Biochemist: The target is copper resistance protein D from Streptomyces, possibly just one domain of it: MVTVPFDTGTPNGYGTVQITFLSGRVGDNTVEALVYGADGGVTAVPELRLTLTQQAQRIGPLDAKLADRGGYWSTDRVRLPLPGTWNLRVTVRVTDIDQVTVSKNVTIRPPPN

The starting nanobody, numbered sequentially along the chain, is: EVQLVESGGGLVQPGGSLRLSCAASGYPISAFDVGWYRQAPGKGREFVAAIYDGGSTFYADSVKGRFTISRDNSKNTVYLQMNSLRAEDTAVYYCAAEFIDDGLVGYWGQGTQVTVSS

Predicted complex (target, then binder):
């Protein structure tokens, strides 16, 4: 589970995105995301995008292609070909025009033995 | 094994104060971003406050100016100071921690009850 704060600079245009990877290892991952809005409740946003870049090996940006599931966002498959530090870039659009991109590094572990 | 234990909940009158503690064991609290969440009966979980690496903080609008999150690395503990409590603050409060370096591994406490009632 990784949590990334965001703030578009507009009233009520801030909150946090909670992102979960299943498994968090090299290979195929399921990614799920929830947005907690300014009131602290889980909220819908018009758009949520996630890309992953491994700068050391120049892999990416890989688009997770999150789909709105009516209360959370998910995809069944994001293929991560290498372990190590990946930069997550999250774009949250809260209105027709207001959006922000925030980022956080995460560690992708080697495949299981 | 990393464990989080919340404490400091209880019954308090409106306008009162409580300080919640999230005590970590098995690893330094300084290795985590830590958040507080709450859940009232029959409602979904709600974000309350978080403290991140470097000490930056975020608060839900419903608690801004009333609640303060802080970290004391020497006590391996994150606190939530809750002032000017209201009936709508009644909930089970949970702390959650995620590794700063490995953001994909996270832990939840079992929760502590806060009840604001006359």
């Amino acid at each position: 589970m990784v949590t990334v704060p965001f703030d578009t600079g507009t009233p009520n245009g801030y909150g946090t995105v909670q992102i979960t990877f299943l498994s968090g290892r090299v290979g195929d991952n399921t990614v799920e995301a929830l947005v907690y809005g300014a009131d602290g409740g889980v909220t819908a946003v018009p758009e949520l995008r996630l890309t992953l870049t491994q700068q050391a090996q120049r892999i990416g940006p890989l688009d997770a292609k999150l789909a709105d599931r009516g209360g959370y966002w998910s995809t069944d498959r994001v293929r991560l070909p290498l372990p190590g530090t990946w930069n997550l870039r999250v774009t949250v659009r809260v209105t027709d025009i207001d959006q922000v991109t925030v980022s956080k590094n995460v560690t992708i572990r080697p495949p299981p033995n | 094994e990393v464990q989080l234990v919340e404490s400091g909940g209880g019954l308090v009158q409106p306008g009162g104060s409580l300080r919640l503690s999230c005590a970590a064991s098995g690893y330094p609290i300084s290795a985590f971003d830590v958040g507080w969440y709450r859940q009232a009966p029959g409602k979904g979980r709600e974000f309350v406050a978080a403290i991140y690496d470097g000490g930056s903080t975020f608060y839900a609008d419903s608690v801004k100016g009333r609640f303060t999150i802080s970290r004391d690395n020497s006590k391996n503990t994150v606190y939530l100071q809750m002032n000017s409590l209201r009936a709508e603050d009644t909930a089970v409060y949970y702390c959650a921690a995620e590794f700063i370096d490995d953001g994909l591994v996270g832990y939840w406490g079992q929760g502590t009850q806060v009840t604001v009632s006359s």

Structural biologist: Every structure and outcome here is a computed prediction, with no laboratory measurement behind it.

Biochemist: The first trial is Y52W, in the nanobody's CDR2. What happens?

Structural biologist: Predicted binding is greatly improved. Y52 rests against the target's P5, and tryptophan keeps that contact while reaching the target's T16. The binder's E98 also settles against the target's M1. The larger ring probably covers more of this strand surface. This design becomes the template, the best so far, on which further swaps are made.

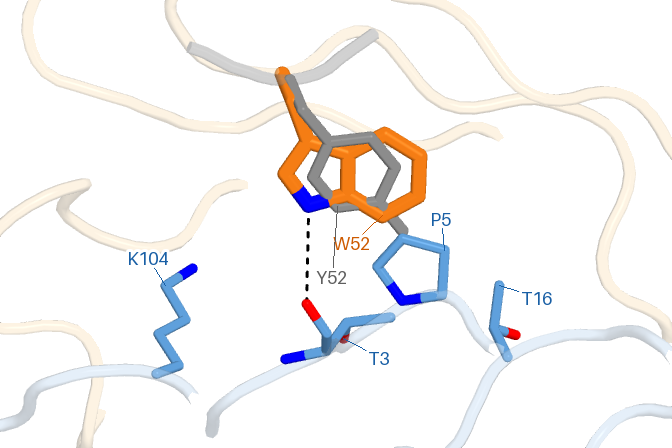
Y52W, with the old side chain in gray, the new one in orange and target residues T3, P5, T16 and K104 in blue. These views use one predicted model apiece and draw its polar contacts as dashes; the text counts only contacts that most of the models share.

Biochemist: Next come F99V, G103P and L104A, all in CDR3.

Structural biologist: The modelled interface improves, and all three swaps join the template. G103 made a backbone hydrogen bond to the target's V2, whereas proline has backbone bonds with M1 and F21 and packs against F21 and V106. L104 had packed on those same residues and G24; alanine only grazes the area. V99 brushes M1, where phenylalanine had no steady contact.

The binder's D101 gains a backbone bond to the target's T107, and its D102 and V105 to M1, though its S62 loses a bond to D39. Proline may stiffen the loop in a useful shape, but the credit is shared.

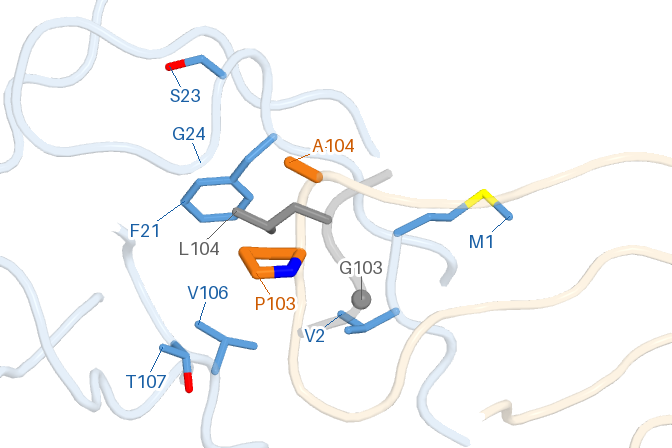
G103P and L104A near target M1, F21 and V106, with the old binder laid onto the new pose.

Biochemist: What about W52Y, P103G and G106S?

Structural biologist: Predicted binding is sharply reduced, and no reliable pose emerges. In the template, W52 lies against the target's T3 and P5 and hydrogen-bonds to T3's backbone. Reversing that swap and giving up the proline's packing may both hurt. The effect of serine at 106, where glycine skims the target's M1, can't be separated out.

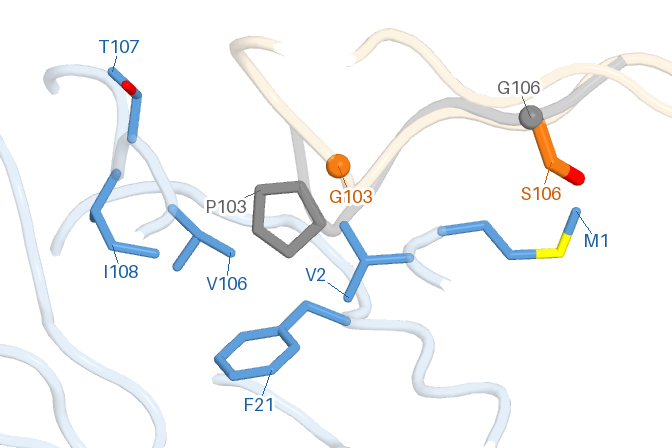
P103G and G106S on the earlier design's pose, near target M1, F21 and V106.

Biochemist: And D101R with P103N and G106E?

Structural biologist: The modelled interface deteriorates badly, leaving no dependable pose. The binder's D101 forms a salt bridge with the target's K104, so arginine would set like charges together. Asparagine also puts a polar group where proline meets the target's hydrophobic F21 and V106. Either could contribute, as could the new glutamate.

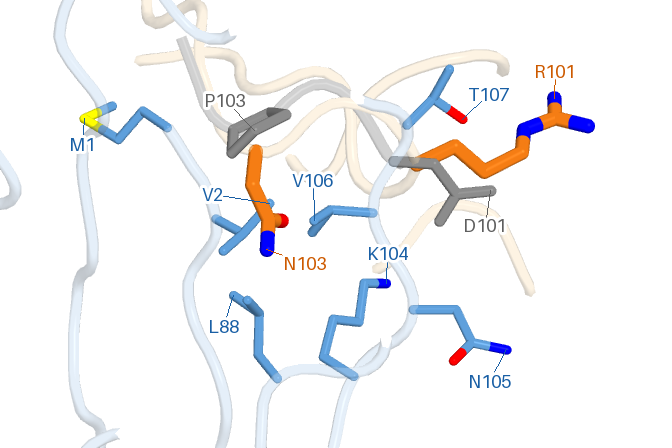
P103N and D101R on the earlier design's pose, near target K104, V106 and T107.

Biochemist: How does G106V do alone?

Structural biologist: Predicted binding is heavily reduced, with no settled placement of the nanobody. The glycine has only a glancing contact with the target's M1, which doesn't explain so large a loss. Valine branches close to the backbone and might disturb the loop, but that is a guess.

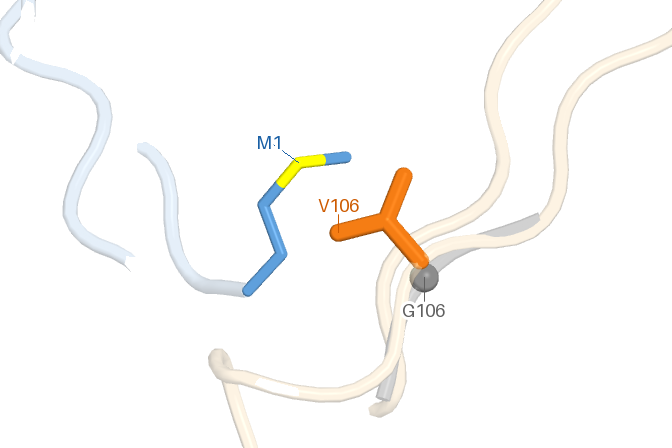
G106V on the earlier design's pose, beside target M1.

Biochemist: The next trial is E98L, also in CDR3.

Structural biologist: The modelled interface deteriorates severely and loses its defined pose. E98 lies along the target's M1, V2 and T3, hydrogen-bonding to both the side chain and backbone of T3. Leucine offers packing but no polar tip, so the lost bonds are a likely cause.

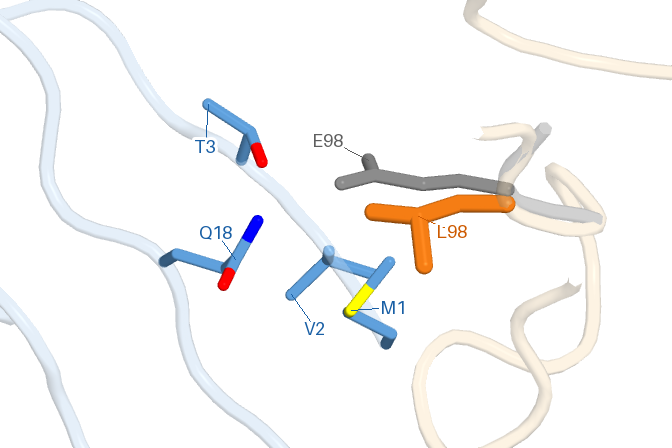
E98L on the earlier design's pose, with target M1, V2, T3 and Q18.

Biochemist: Suppose F58N, E98G and V105Y go in together.

Structural biologist: Predicted binding is much reduced, and the pose becomes uncertain. In CDR2, F58 covers the target's Y14, G15 and T16, which a small polar asparagine would struggle to do. Glycine removes the E98 side chain altogether, and tyrosine adds bulk where the binder's backbone bonds to the target's M1. The blame can't be divided.

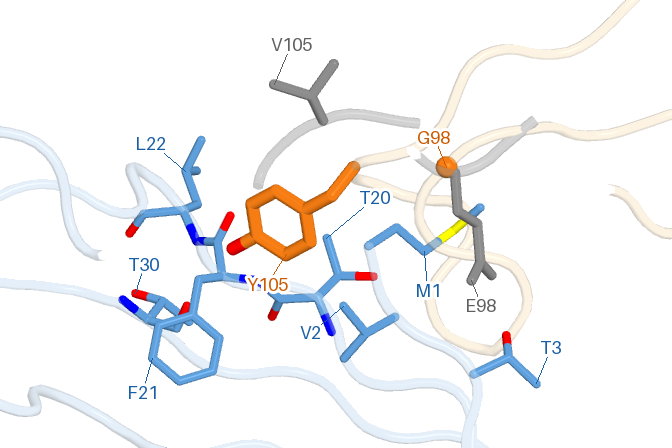
E98G and V105Y on the earlier design's pose, near target M1, T3 and F21.

Biochemist: What do E98N, V99Y and D102Y give?

Structural biologist: A large deterioration of the modelled interface, without a trustworthy pose. Asparagine can hydrogen-bond, but it is shorter than glutamate and uncharged, so it may not hold the target's T3. Tyrosine at 102 gives up a salt bridge to the target's R109, while V99 had little contact to lose. None is isolated here.

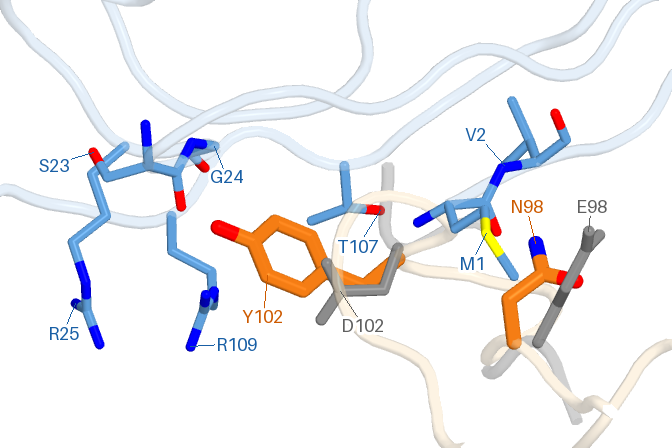
E98N and D102Y on the earlier design's pose, near target M1, V2 and R109.

Biochemist: Then D33F in CDR1, with E98T and G106E?

Structural biologist: Predicted binding is strongly reduced, and no pose is convincing. In this template, D33 only skirts the target's K104, but phenylalanine removes a negative charge near that lysine. Threonine probably falls short of glutamate's reach to T3, and position 106 gains a charge beside the target's M1. Any of these could matter.

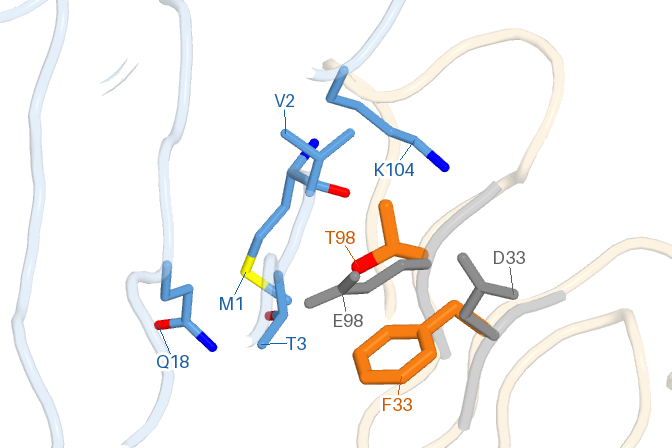
E98T and D33F on the earlier design's pose, near target T3, Q18 and K104.

Biochemist: A104L restores the starting leucine. How does it fare?

Structural biologist: The modelled interface deteriorates, though it keeps a pose. Where alanine hardly touches the target, leucine packs against V2, F21 and V106 and makes a backbone bond to M1. There are gains elsewhere too, including a salt bridge from the binder's E98 to the target's K104.

However, the binder's W52 loses its bond to T3, its D101 loses the backbone bond to T107, and E98 comes off M1. Leucine may compete with the neighboring proline for one patch and shift the fit. Alanine stays.

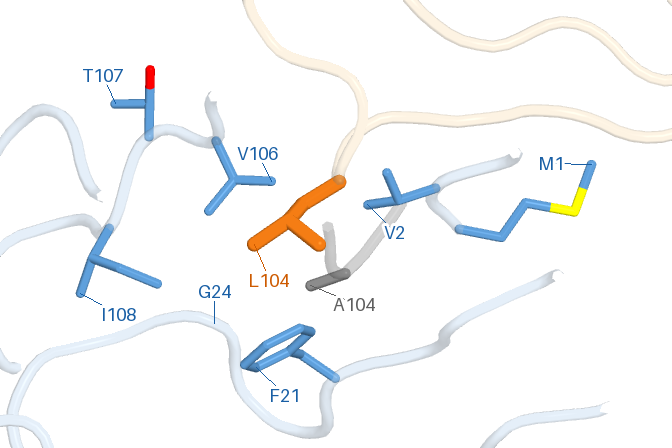
A104L among target M1, V2, F21 and V106.

Biochemist: And P103M?

Structural biologist: Predicted binding is reduced by a wide margin. Methionine still packs on the target's F21 and V106 and keeps the backbone bond to M1, but the one to F21 goes. The binder's D102 and V105 also lose their backbone bonds to M1, and a new bond from its R45 to the target's Y36 doesn't compensate. This suggests that proline shapes the loop in a way a flexible hydrophobic residue cannot.

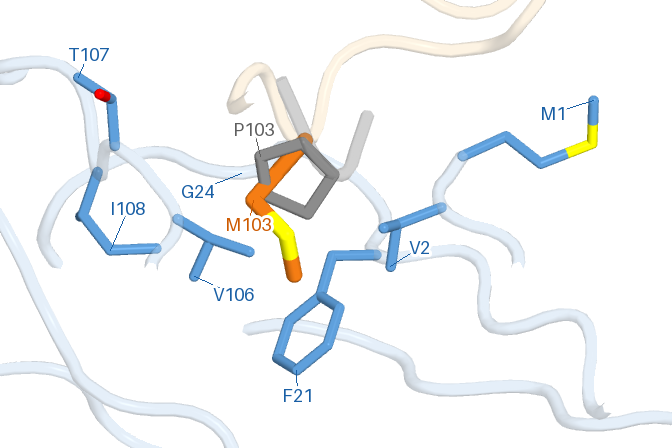
P103M beside target M1, F21 and V106.

Biochemist: Now D33N, D101E and G106H.

Structural biologist: The modelled interface deteriorates drastically, with no firm pose. Asparagine neutralizes a charge near the target's K104, glutamate lengthens the side chain that pairs with that lysine, and histidine adds a ring near the target's M1. The old contacts don't reveal which matters most.

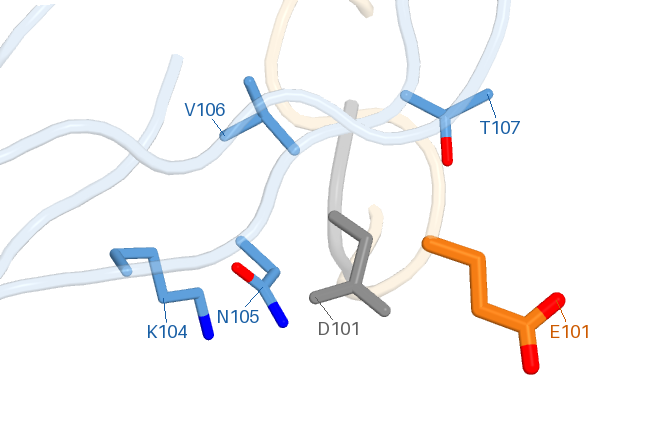
D101E on the earlier design's pose, with target K104, N105, V106 and T107.

Biochemist: What does E98F do by itself?

Structural biologist: Predicted binding is greatly reduced, and the nanobody has no clear position. Like leucine, phenylalanine cannot reproduce glutamate's hydrogen bonds to the target's T3. Hydrophobic bulk appears to be no substitute for them.

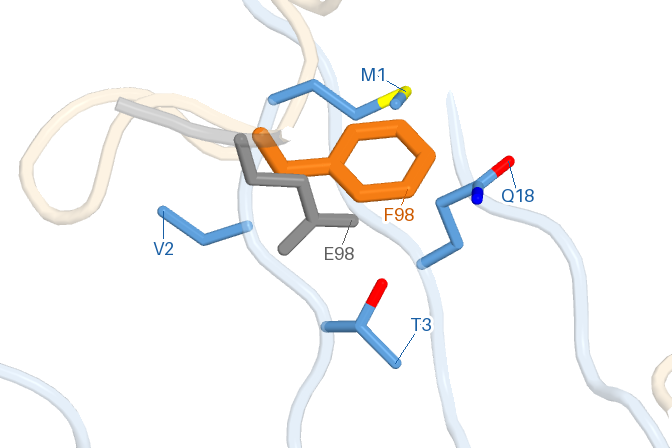
E98F on the earlier design's pose, with target M1, V2, T3 and Q18.

Biochemist: How about F58W, D101E and G106Y?

Structural biologist: Predicted binding is improved, and this becomes the template. W58 keeps phenylalanine's hold on the target's Y14, G15 and T16 and extends to P5. Y106 packs against the target's M1 and T20, which shows that this position can take a large side chain, at least in this combination. E101 keeps the backbone bond to T107 but drops the salt bridge to K104. The binder's V105 and W108 lose their contacts with M1.

The added aromatic surface plausibly outweighs those losses, though no swap is tested alone.

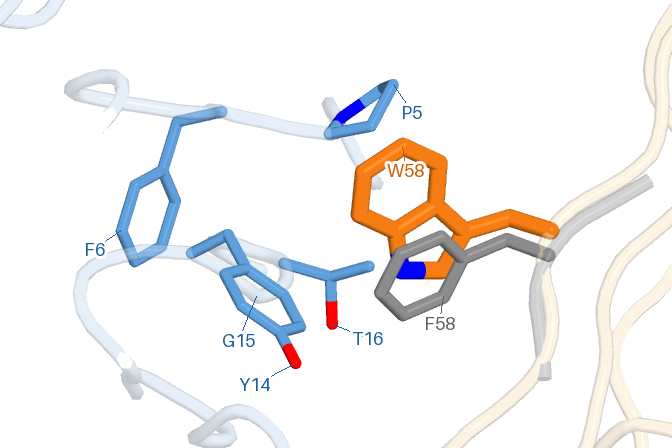
F58W against target P5, Y14, G15 and T16.

Biochemist: On that template, what does A104P do?

Structural biologist: The modelled interface deteriorates steeply, and no credible pose remains. Alanine makes only faint contact with the target around M1, F21 and G24, so lost packing is an unlikely explanation. A second proline directly after the binder's P103 may force an unsuitable backbone shape.

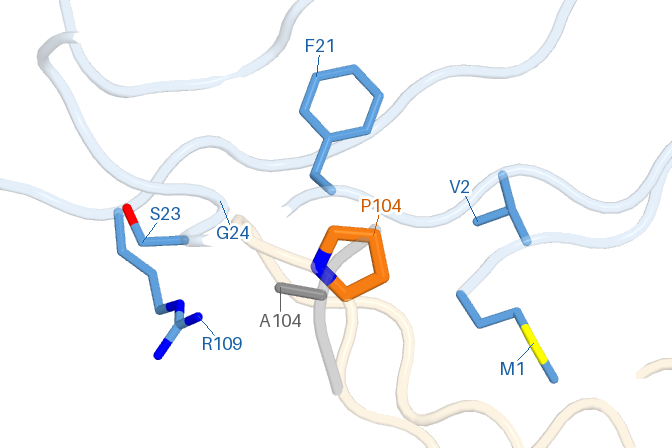
A104P on the earlier design's pose, near target M1, F21, S23 and G24.

Biochemist: And W58L?

Structural biologist: Predicted binding is far reduced, with the pose unresolved. Leucine is hydrophobic, but it lacks the broad, flat face that tryptophan lays across the target's P5, Y14, G15 and T16. Phenylalanine served in earlier templates, so this patch seems to favor an aromatic ring.

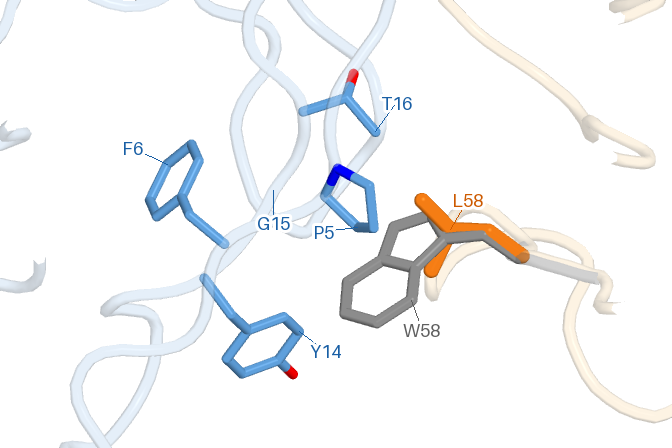
W58L on the earlier design's pose, with target P5, Y14, G15 and T16.

Biochemist: What follows from W58F, A96W and E98W?

Structural biologist: The modelled interface deteriorates heavily and yields no reliable pose. Phenylalanine at 58 has been tolerated before, so suspicion falls more on the CDR3 swaps. One replaces the glutamate bonded to the target's T3, and the other may crowd the target's M1, which alanine just brushes.

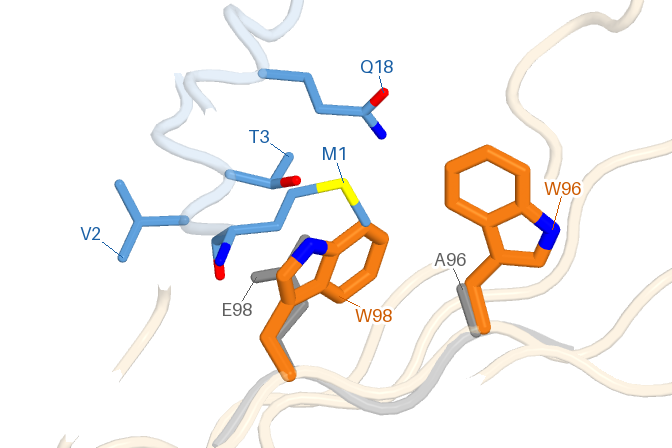
E98W and A96W on the earlier design's pose, with target M1, V2, T3 and Q18.

Biochemist: Take W52L, E98R and A104V.

Structural biologist: Predicted binding is severely reduced, and the placement is again uncertain. Leucine lacks the ring that W52 sets against the target's T3 and P5, along with its hydrogen-bond donor. Arginine turns the acceptor at 98 into a positively charged donor, and valine enlarges a position where leucine fared worse than alanine. All three are plausible contributors.

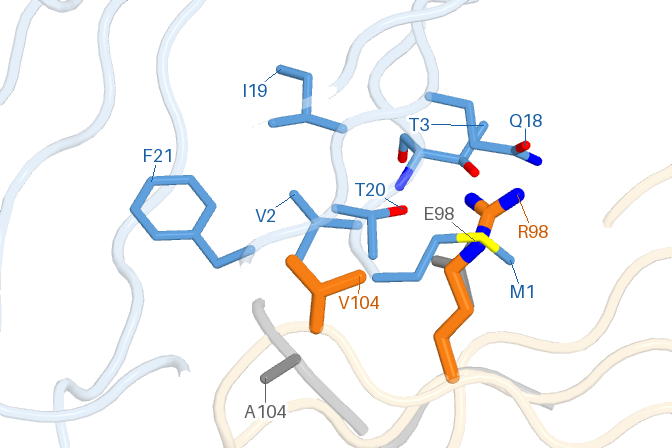
E98R and A104V on the earlier design's pose, near target M1, T3 and F21.

Biochemist: What about D33N alone?

Structural biologist: The modelled interface deteriorates sharply, to the point of having no defined pose. In the current template, D33 forms a salt bridge with the target's K104. Asparagine is nearly the same shape but neutral, which points to the charge as the important feature, perhaps especially now that the binder's E101 doesn't pair with that lysine.

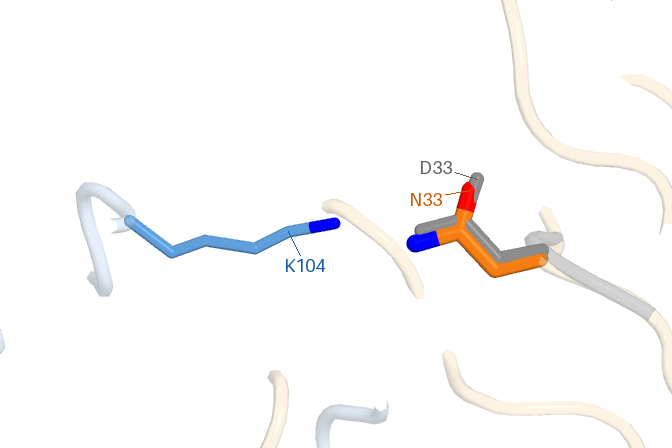
D33N on the earlier design's pose, beside target K104.

Biochemist: Which design is best overall?

Structural biologist: The template carrying Y52W, F58W, F99V, D101E, G103P, L104A and G106Y. Its predicted binding is greatly improved over the start, and its interface is modelled with confidence. The sequence is: EVQLVESGGGLVQPGGSLRLSCAASGYPISAFDVGWYRQAPGKGREFVAAIWDGGSTWYADSVKGRFTISRDNSKNTVYLQMNSLRAEDTAVYYCAAEVIEDPAVYYWGQGTQVTVSS

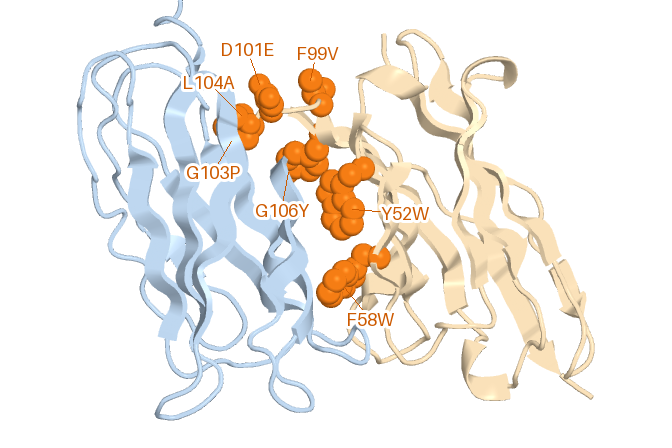
The final complex, with the target pale blue, the binder pale orange and side chains that differ from the start as orange spheres.

Biochemist: So what does this target want from a binder?

Structural biologist: The predictions favor broad aromatics at binder positions 52 and 58, preferably tryptophans, covering the target's T3, P5 and Y14 to T16. They favor glutamate at 98 to hydrogen-bond with T3 and aspartate at 33 to pair with K104. In CDR3, they favor proline at 103 against the target's F21 and V106, followed by a small alanine, with the loop's backbone bonded to M1, F21 and T107. The best design also pairs its D102 with the target's R109 and rests its Y106 on M1 and T20, though neither contribution is isolated.

The framework supplies contacts that no swap tests: the binder's Y37, R45, E46, F47, D61 and S62 meet the target's Y14, T16, Q18, Y36 and the A38 to G40 loop.

The predictions argue against replacing E98, neutralizing D33, or using leucine at 58, methionine at 103, leucine or proline at 104, or valine at 106. Extra packing seems to help only when the loop's shape and the key polar contacts survive.